A tryptophan on a strand of the target, a PadR-like family transcriptional regulator from Bacillota, was the landmark of this site. The surface also held several arginines, a proline-bearing loop and a largely nonpolar helical patch.

Target sequence: MNAGPNRPPEAELALLLQTHTEKLIWPCLLFLLYRKPAHGYELIQSLNRMDLPEGEADPATIYRNLRRMEEEELVTSRWEAGPSGPARRLYHLTPAGKQALHLFAHLLREKKEKMEQFLRQYRELFPAGPAENGKEGE

Starting minibinder, 84 residues: SDDEEREERDLELFEFMVEDLVEYVKYLQRSGSVAVTIAQARAYLRMMLRHLRHFVKDPERYRRLAAVGRERLRELLAEVRRAQ

Modelled complex:
């Protein structure tokens, strides 16, 4: 059986990222690393301050995702010497990770637009339950 | 159960930390002396255990994992000394 043609790199990335739009761990980790390089512990604290819709992410989950993102070359890491302690693993965003961050923003916007479309259609079918304040008109 | 799930996550976190310790020791061996490797690996374990204490809520589980971590470092450092 002939193998199909290789998928363009952009299409493969988009397919991978689609599996990570239900939870926000990947886009938020890329966002945090875009702002600055960070250690795993710092990323755990920063994510938990962002009040993700899936709730508090445990450290094992965050480290597992960072390992996967490094395998996908979206992030990279190296040992960084500390001023008064041992070196710690410092994560950096790669150029591919920056591209993935922008693609996540696009994918999430598309998902939001589809949900808004459904809600508009729902309101057309069931207008008898109107919002009392009217400030949510869309 | 909830306790069983928490135990599994605590173990997964600990295993990740031990893997990181092993990788750090190998990194130190490539770039430093045996004395530096030993000193830095011990400092790393202390930091690792501080973080583990923060995340592992069950005091008995923490103590057991910490003991395993100290034993793993002992084994790693014995290997470092033999490679000298």
């Amino acid at each position: 059986m002939n193998a199909g043609p290789n998928r363009p790199p952009e299409a493969e990335l988009a397919l991978l990222l689609q599996t990570h739009t239900e939870k926000l761990i990947w886009p938020c980790l890329l966002f945090l690393l875009y702002r600055k390089p960070a250690h795993g512990y710092e990323l755990i604290q920063s994510l938990n301050r962002m009040d993700l819709p899936e709730g508090e992410a445990d450290p094992a989950t965050i480290y597992r995702n960072l390992r996967r993102m490094e395998e996908e070359e979206l992030v990279t890491s190296r040992w960084e010497a500390g001023p008064s302690g041992p070196a710690r693993r410092l994560y950096h965003l790669t150029p591919a990770g920056k591209q993935a961050l922008h693609l996540f923003a696009h994918l999430l916007r598309e998902k939001k637009e589809k949900m808004e479309q459904f809600l508009r259609q729902y309101r057309e079918l069931f207008p008898a339950g109107p919002a009392e304040n009217g400030k949510e008109g869309e | 159960s909830d306790d069983e799930e928490r135990e599994e996550r605590d173990l997964e976190l600990f295993e990740f930390m031990v893997e990181d310790l092993v990788e750090y020791v190998k990194y130190l061996q490539r770039s430093g002396s045996v004395a530096v490797t030993i000193a830095q690996a011990r400092a790393y374990l202390r930091m690792m255990l501080r973080h583990l204490r923060h995340f592992v809520k069950d005091p008995e589980r923490y103590r057991r994992l910490a003991a395993v971590g100290r034993e793993r470092l002992r084994e790693l450092l014995a290997e470092v000394r033999r490679a000298q």

All structures and binding changes described here were computed, not measured in the lab.

On the binder's first helix, Leu13 and Phe16 lay against the patch around target Tyr63, while Asp20, Tyr24 and Tyr27 met target Trp79. Acidic side chains along this helix paired with target Arg64, Arg67 and Arg89. The second helix covered the target's Pro86 loop and reached its Tyr41. Each step modified the best design so far, called the parent.

## Step 1: L13A

Variant L13A behaved as a severely compromised binder in the prediction. Leu13 had rested on target Pro59, Ala60 and Tyr63, and with alanine the binder could not be placed reliably. A methyl group was probably too small to cover this patch.

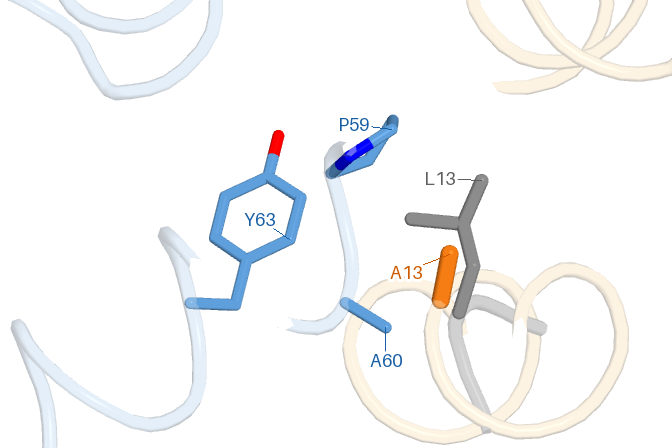
L13A, with the old side chain in gray, the new one in orange, and target Pro59, Ala60 and Tyr63 in blue. Each close-up shows one of several predicted models, with close polar atoms joined by dashes; some don't hold up in repeat predictions, and the text doesn't count them.

## Step 2: E12P

For E12P, predicted binding was greatly weakened relative to the parent. Glu12 had touched target Ala60 and formed a salt bridge with Arg64, but the variant gave no dependable complex. Proline removed the charge and may also have distorted the first helix.

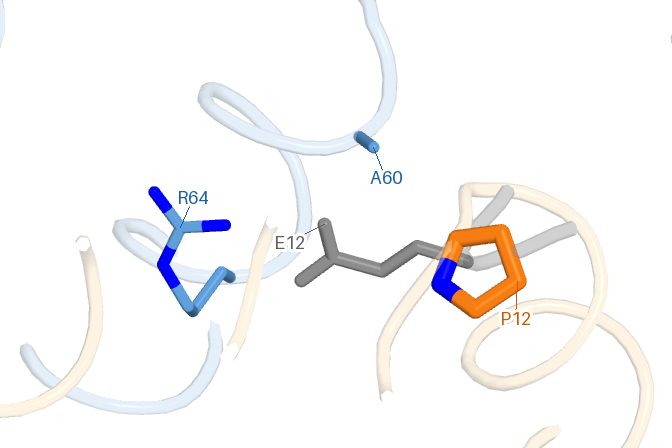
E12P beside target Ala60 and Arg64.

## Step 3: D20G

What D20G did to modelled binding was weaken it sharply. Asp20 had leaned on target Trp79 while pairing with Arg89. No trustworthy pose emerged with glycine, which has no side chain for either role and tends to loosen helices.

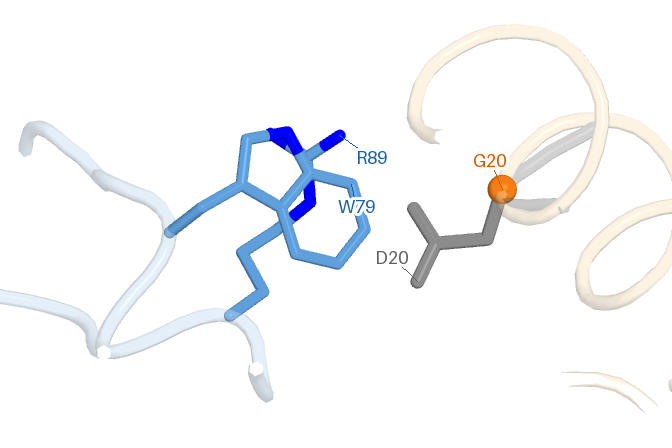
D20G beside target Trp79 and Arg89.

## Step 4: E23D

E23D improved predicted binding and was carried forward. Glu23, on the first helix, had formed a salt bridge with target Arg89. Aspartate kept it while also packing against target Trp79 and hydrogen bonding to it. The shorter side chain seemed to hold its carboxylate within reach of both partners.

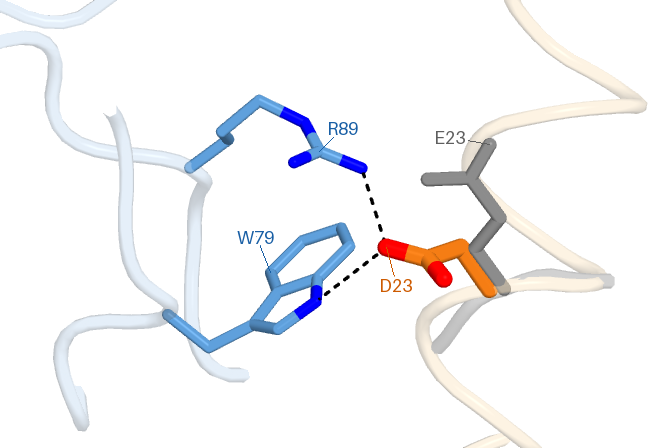
E23D with target Trp79 and Arg89.

## Step 5: E12S/L13P

With E12S/L13P, the binder was expected to grip the target far worse. In the parent, Glu12 had paired with target Arg64 and Leu13 had covered the Pro59 patch; the variant found no convincing placement. Lost charge, lost packing or a proline-bent helix could each have contributed.

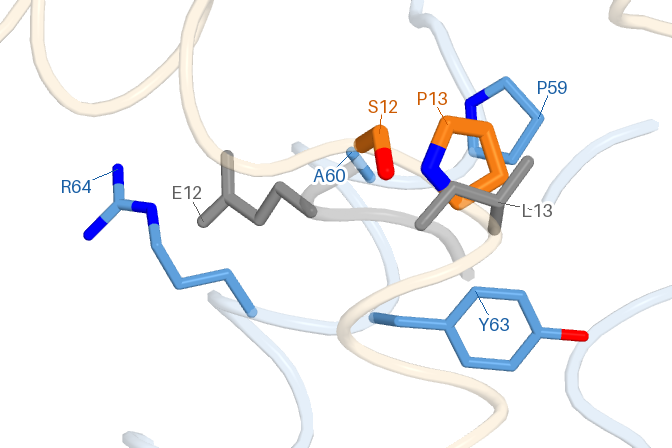
E12S/L13P near target Pro59, Ala60, Tyr63 and Arg64.

## Step 6: H51E

Variant H51E was modelled as an improved binder and became the parent, with E23D retained. On the second helix, His51 had rested against target Tyr41, whereas glutamate formed a salt bridge with Arg88. Target Arg67 also gained a backbone hydrogen bond with binder Phe16 and a salt bridge with Asp20. An acid plausibly suited this arginine-rich surface, although the benefit may have come from those more distant adjustments.

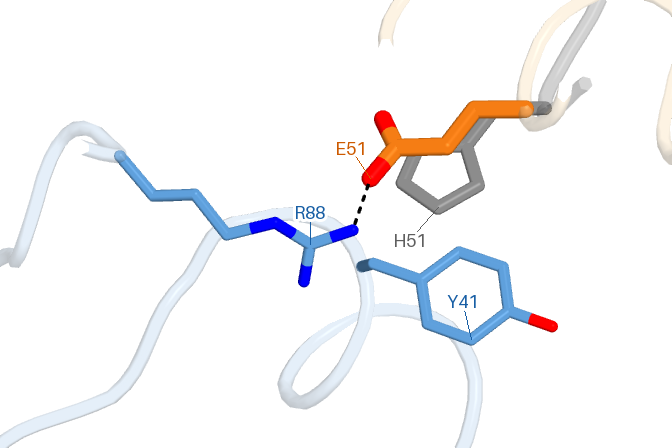
H51E with target Tyr41 and Arg88.

## Step 7: L13M/D20P

For L13M/D20P, computed binding fell far below the parent's. No reliable pose remained to show Leu13's former packing or Asp20's links to target Arg67, Arg89 and Trp79. Proline within the helix was the likelier culprit, but methionine was not tested alone.

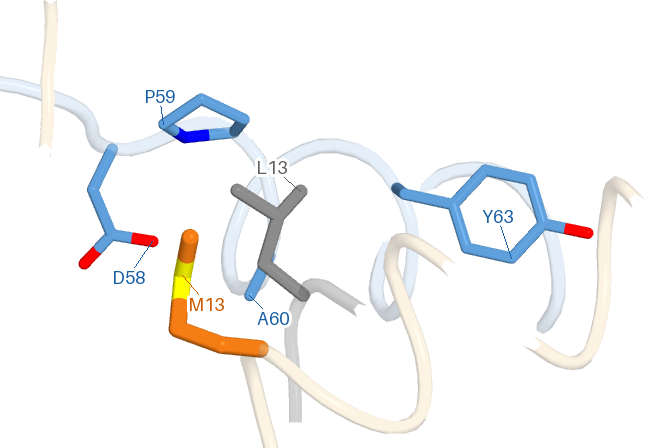
L13M among target Asp58, Pro59, Ala60 and Tyr63.

## Step 8: E19D/E51Y

The predicted effect of E19D/E51Y was to weaken binding. Asp19 preserved the salt bridge to target Arg67, while Tyr51 exchanged the Arg88 pairing for contact with target Tyr41 and Tyr63, including a hydrogen bond to the latter. Arg67 lost its backbone hydrogen bond with binder Phe16 and its bridge to Asp20. The new aromatic contacts apparently did not compensate, though neither substitution could be blamed alone.

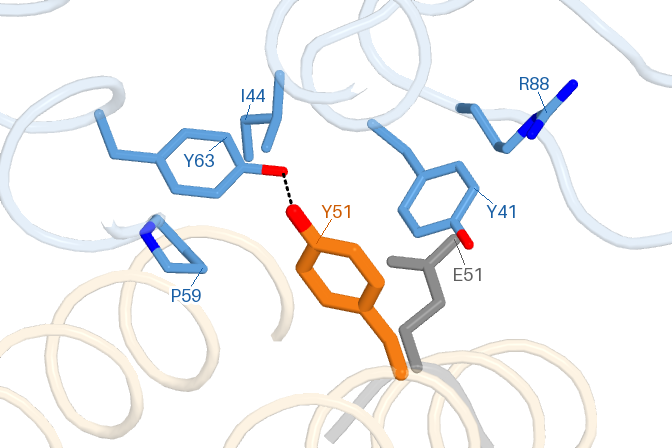
E51Y among target Tyr41, Ile44, Pro59, Tyr63 and Arg88.

## Step 9: R50A

R50A had no appreciable effect on predicted binding, so the parent stayed. Neither arginine nor alanine at this second-helix position made lasting contact with the target, which probably explained the tolerance.

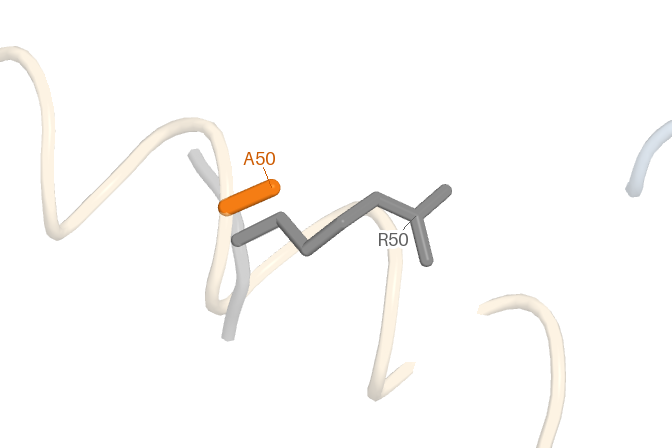
R50A, with no target residue close enough to be drawn.

## Step 10: F16Y

With F16Y, the modelled binder gripped the target about the same, and Phe16 was retained. Both rings lay against target Tyr63, Arg64 and Arg67, and the backbone hydrogen bond to Arg67 persisted. The added hydroxyl found no evident partner.

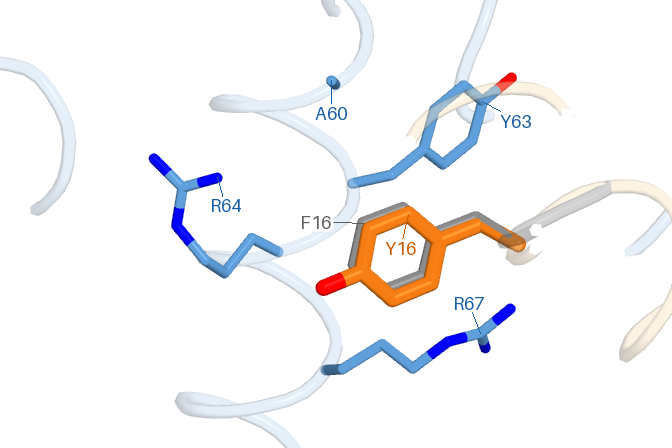
F16Y beside target Ala60, Tyr63, Arg64 and Arg67.

## Step 11: E12M

Variant E12M was predicted to be a badly compromised binder. Methionine still touched target Arg64 but lost the salt bridge and the Ala60 contact. Elsewhere, binder Arg9 left target Asp58, and the hydrogen bonds from Phe16 to Arg67 and Asp23 to Trp79 disappeared, although binder Tyr24 gained contact with Pro86. Because methionine suits helices, this pointed to the missing charge as the cause.

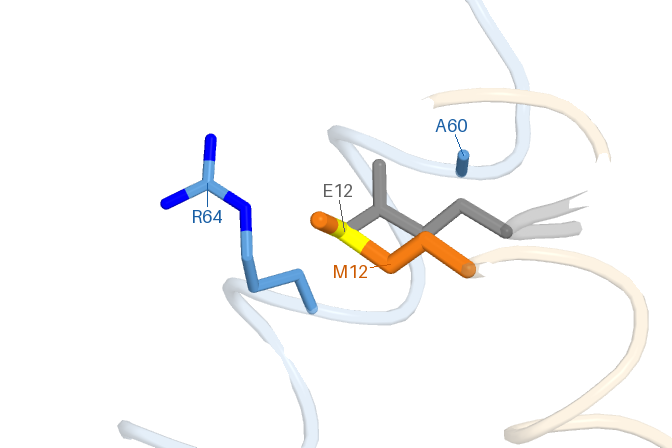
E12M next to target Ala60 and Arg64.

## Step 12: L13W

For L13W, the computed call was much weaker binding than the parent's. Tryptophan met the same target Pro59, Ala60 and Tyr63 as leucine, but binder Asp23 lost its hydrogen bond to Trp79 and binder Phe55 left Tyr41. The bulky ring may have shifted how both helices sat.

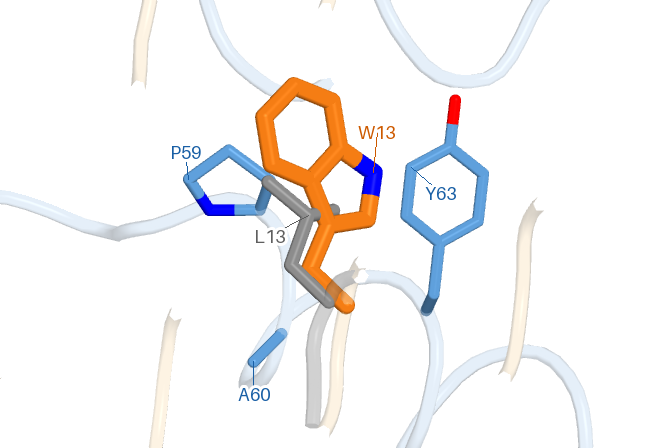
L13W against target Pro59, Ala60 and Tyr63.

## Step 13: F16Y/D23G

What F16Y/D23G did to predicted binding was weaken it greatly. Tyr16 kept target Tyr63 and hydrogen bonded to Tyr91, but left Arg64 and Arg67. Gly23 only grazed target Trp79 and lost the Arg89 bridge, while binder Asp20 parted from Arg67. Since F16Y alone had been neutral, removing Asp23 was probably responsible.

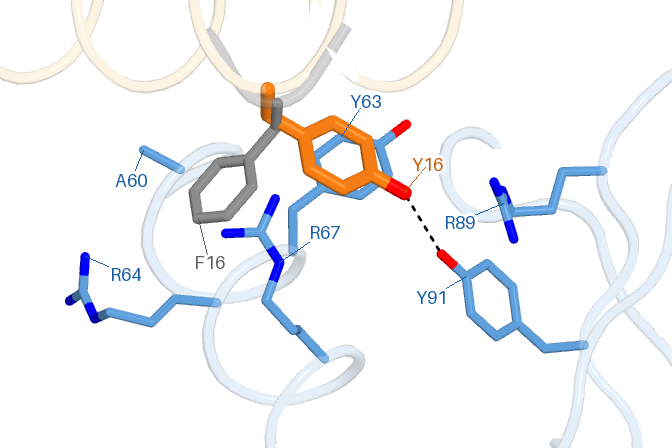
F16Y among target Tyr63, Arg64, Arg67, Arg89 and Tyr91.

## Step 14: F16L/E51Q

F16L/E51Q left modelled binding essentially unchanged and was not adopted. Leu16 touched target Ala60 instead of Arg64, keeping Tyr63, Arg67 and the backbone hydrogen bond. Gln51 gave up the bridge to target Arg88 and settled on Tyr41. Position 16 therefore seemed not to require an aromatic ring.

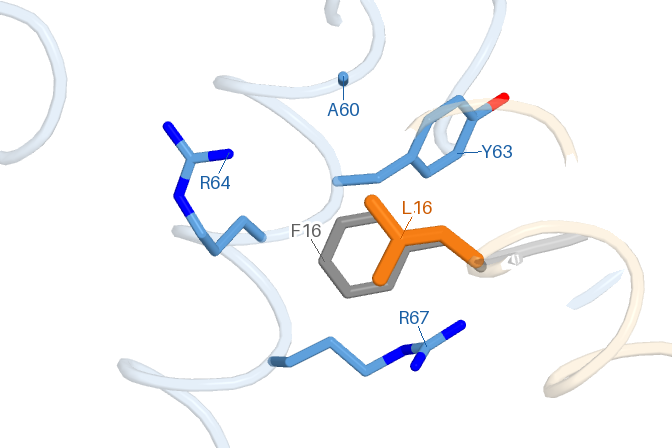
F16L beside target Ala60, Tyr63, Arg64 and Arg67.

## Step 15: E51Q

With E51Q alone, the predicted grip was about the same, and Glu51 stayed. Glutamine again traded the salt bridge with target Arg88 for packing on Tyr41. That argued against charge as the whole explanation for step 6. Histidine had also touched Tyr41, so these contacts did not explain why it fared worse.

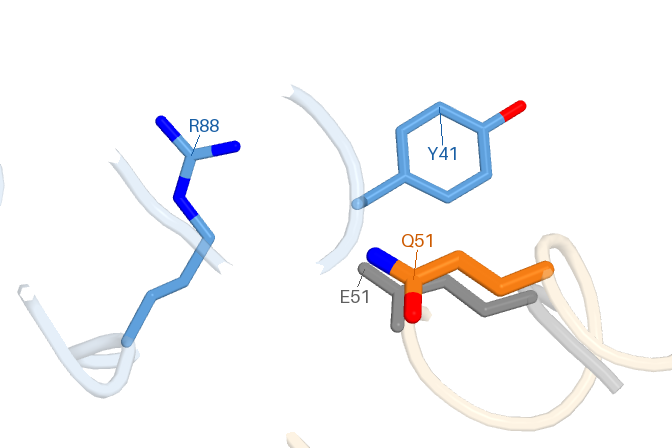
E51Q with target Tyr41 and Arg88.

## Step 16: Y24M/E51W

Variant Y24M/E51W behaved as the parent's equal in the prediction and was set aside. Met24 still touched target Trp79 and Ala87 but lost tyrosine's hydrogen bond to the Ala87 backbone. Binder Gln40 took over that bond and met Pro86. Trp51 lay on target Tyr41 and Arg88 without a salt bridge, and Arg67 lost its polar links to binder Phe16 and Asp20. Gains and losses may have cancelled.

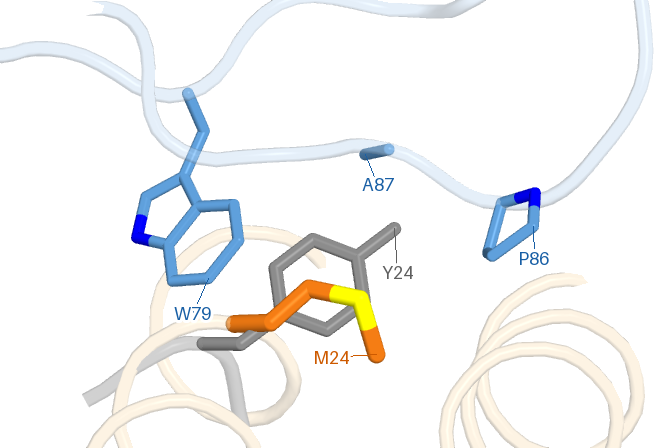
Y24M near target Trp79, Pro86 and Ala87.

## Step 17: R9S/Y24L

R9S/Y24L improved computed binding, and both substitutions entered the parent. Arg9 had only rested against target Asp58, whereas serine hydrogen bonded to it. Leu24 kept target Trp79 but released Ala87, and binder Gln40 again engaged Pro86 and the Ala87 backbone, this time with the Arg67 links intact. A smaller residue at 24 plausibly gave Gln40 room, but neither substitution was isolated.

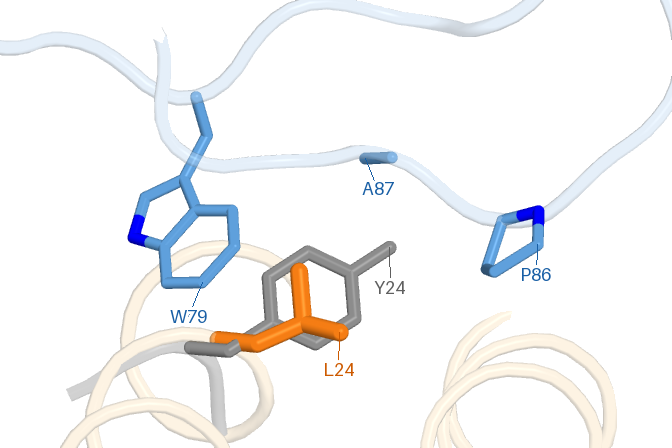
Y24L near target Trp79, Pro86 and Ala87.

## Step 18: F16Y

For F16Y, predicted binding was unchanged relative to the new parent, which was kept. Tyrosine reproduced phenylalanine's contacts with target Tyr63, Arg64 and Arg67, including the backbone hydrogen bond. The hydroxyl again appeared to add nothing.

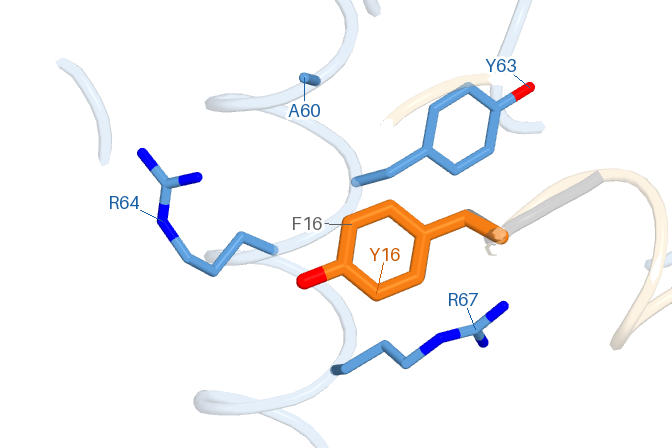
F16Y with target Ala60, Tyr63, Arg64 and Arg67.

## The best design and its lessons

The best design came from step 17 and carried R9S/E23D/Y24L/H51E. It was predicted to bind far better than the start, with a confidently modelled interface.

Final sequence: SDDEEREESDLELFEFMVEDLVDLVKYLQRSGSVAVTIAQARAYLRMMLRELRHFVKDPERYRRLAAVGRERLRELLAEVRRAQ

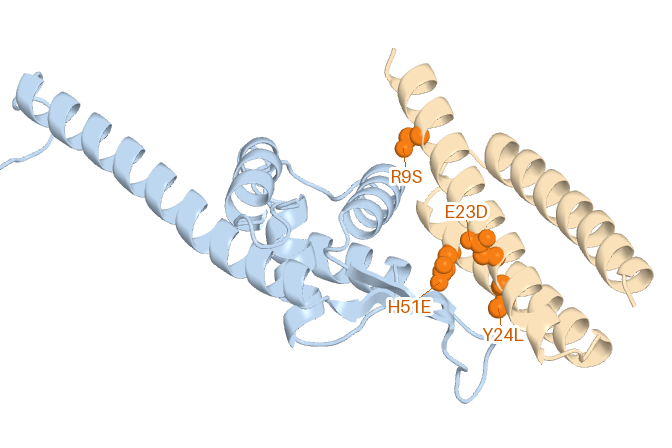
The final complex, with the target in pale blue, the binder in pale orange and the R9S/E23D/Y24L/H51E side chains as orange spheres.

The predictions favored a first helix that offered acids to the target's arginines: Glu12 to Arg64, Glu19 and Asp20 to Arg67, and Asp20 and Asp23 to Arg89. Aspartate outperformed glutamate at 23, although its hydrogen bond to target Trp79 was absent from the final model. Binder Asp20, Asp23, Leu24, Tyr27 and Tyr44 gathered around that tryptophan. On the second helix, Gln40, Ala43, Tyr44 and Met47 covered target Pro86, and Phe55 met Tyr41, Ile44 and Pro59, but these binder positions were never varied.

Position 13 appeared to need a medium-sized hydrophobic residue, since leucine did far better than alanine or tryptophan. Position 16 accepted phenylalanine, tyrosine or leucine, and 51 did equally well with glutamate or glutamine. Serine at 9 and leucine at 24 were favored as a pair. The predictions argued most strongly against resizing Leu13, removing the acids at 12, 20 or 23, and placing proline or glycine on the first helix's binding face.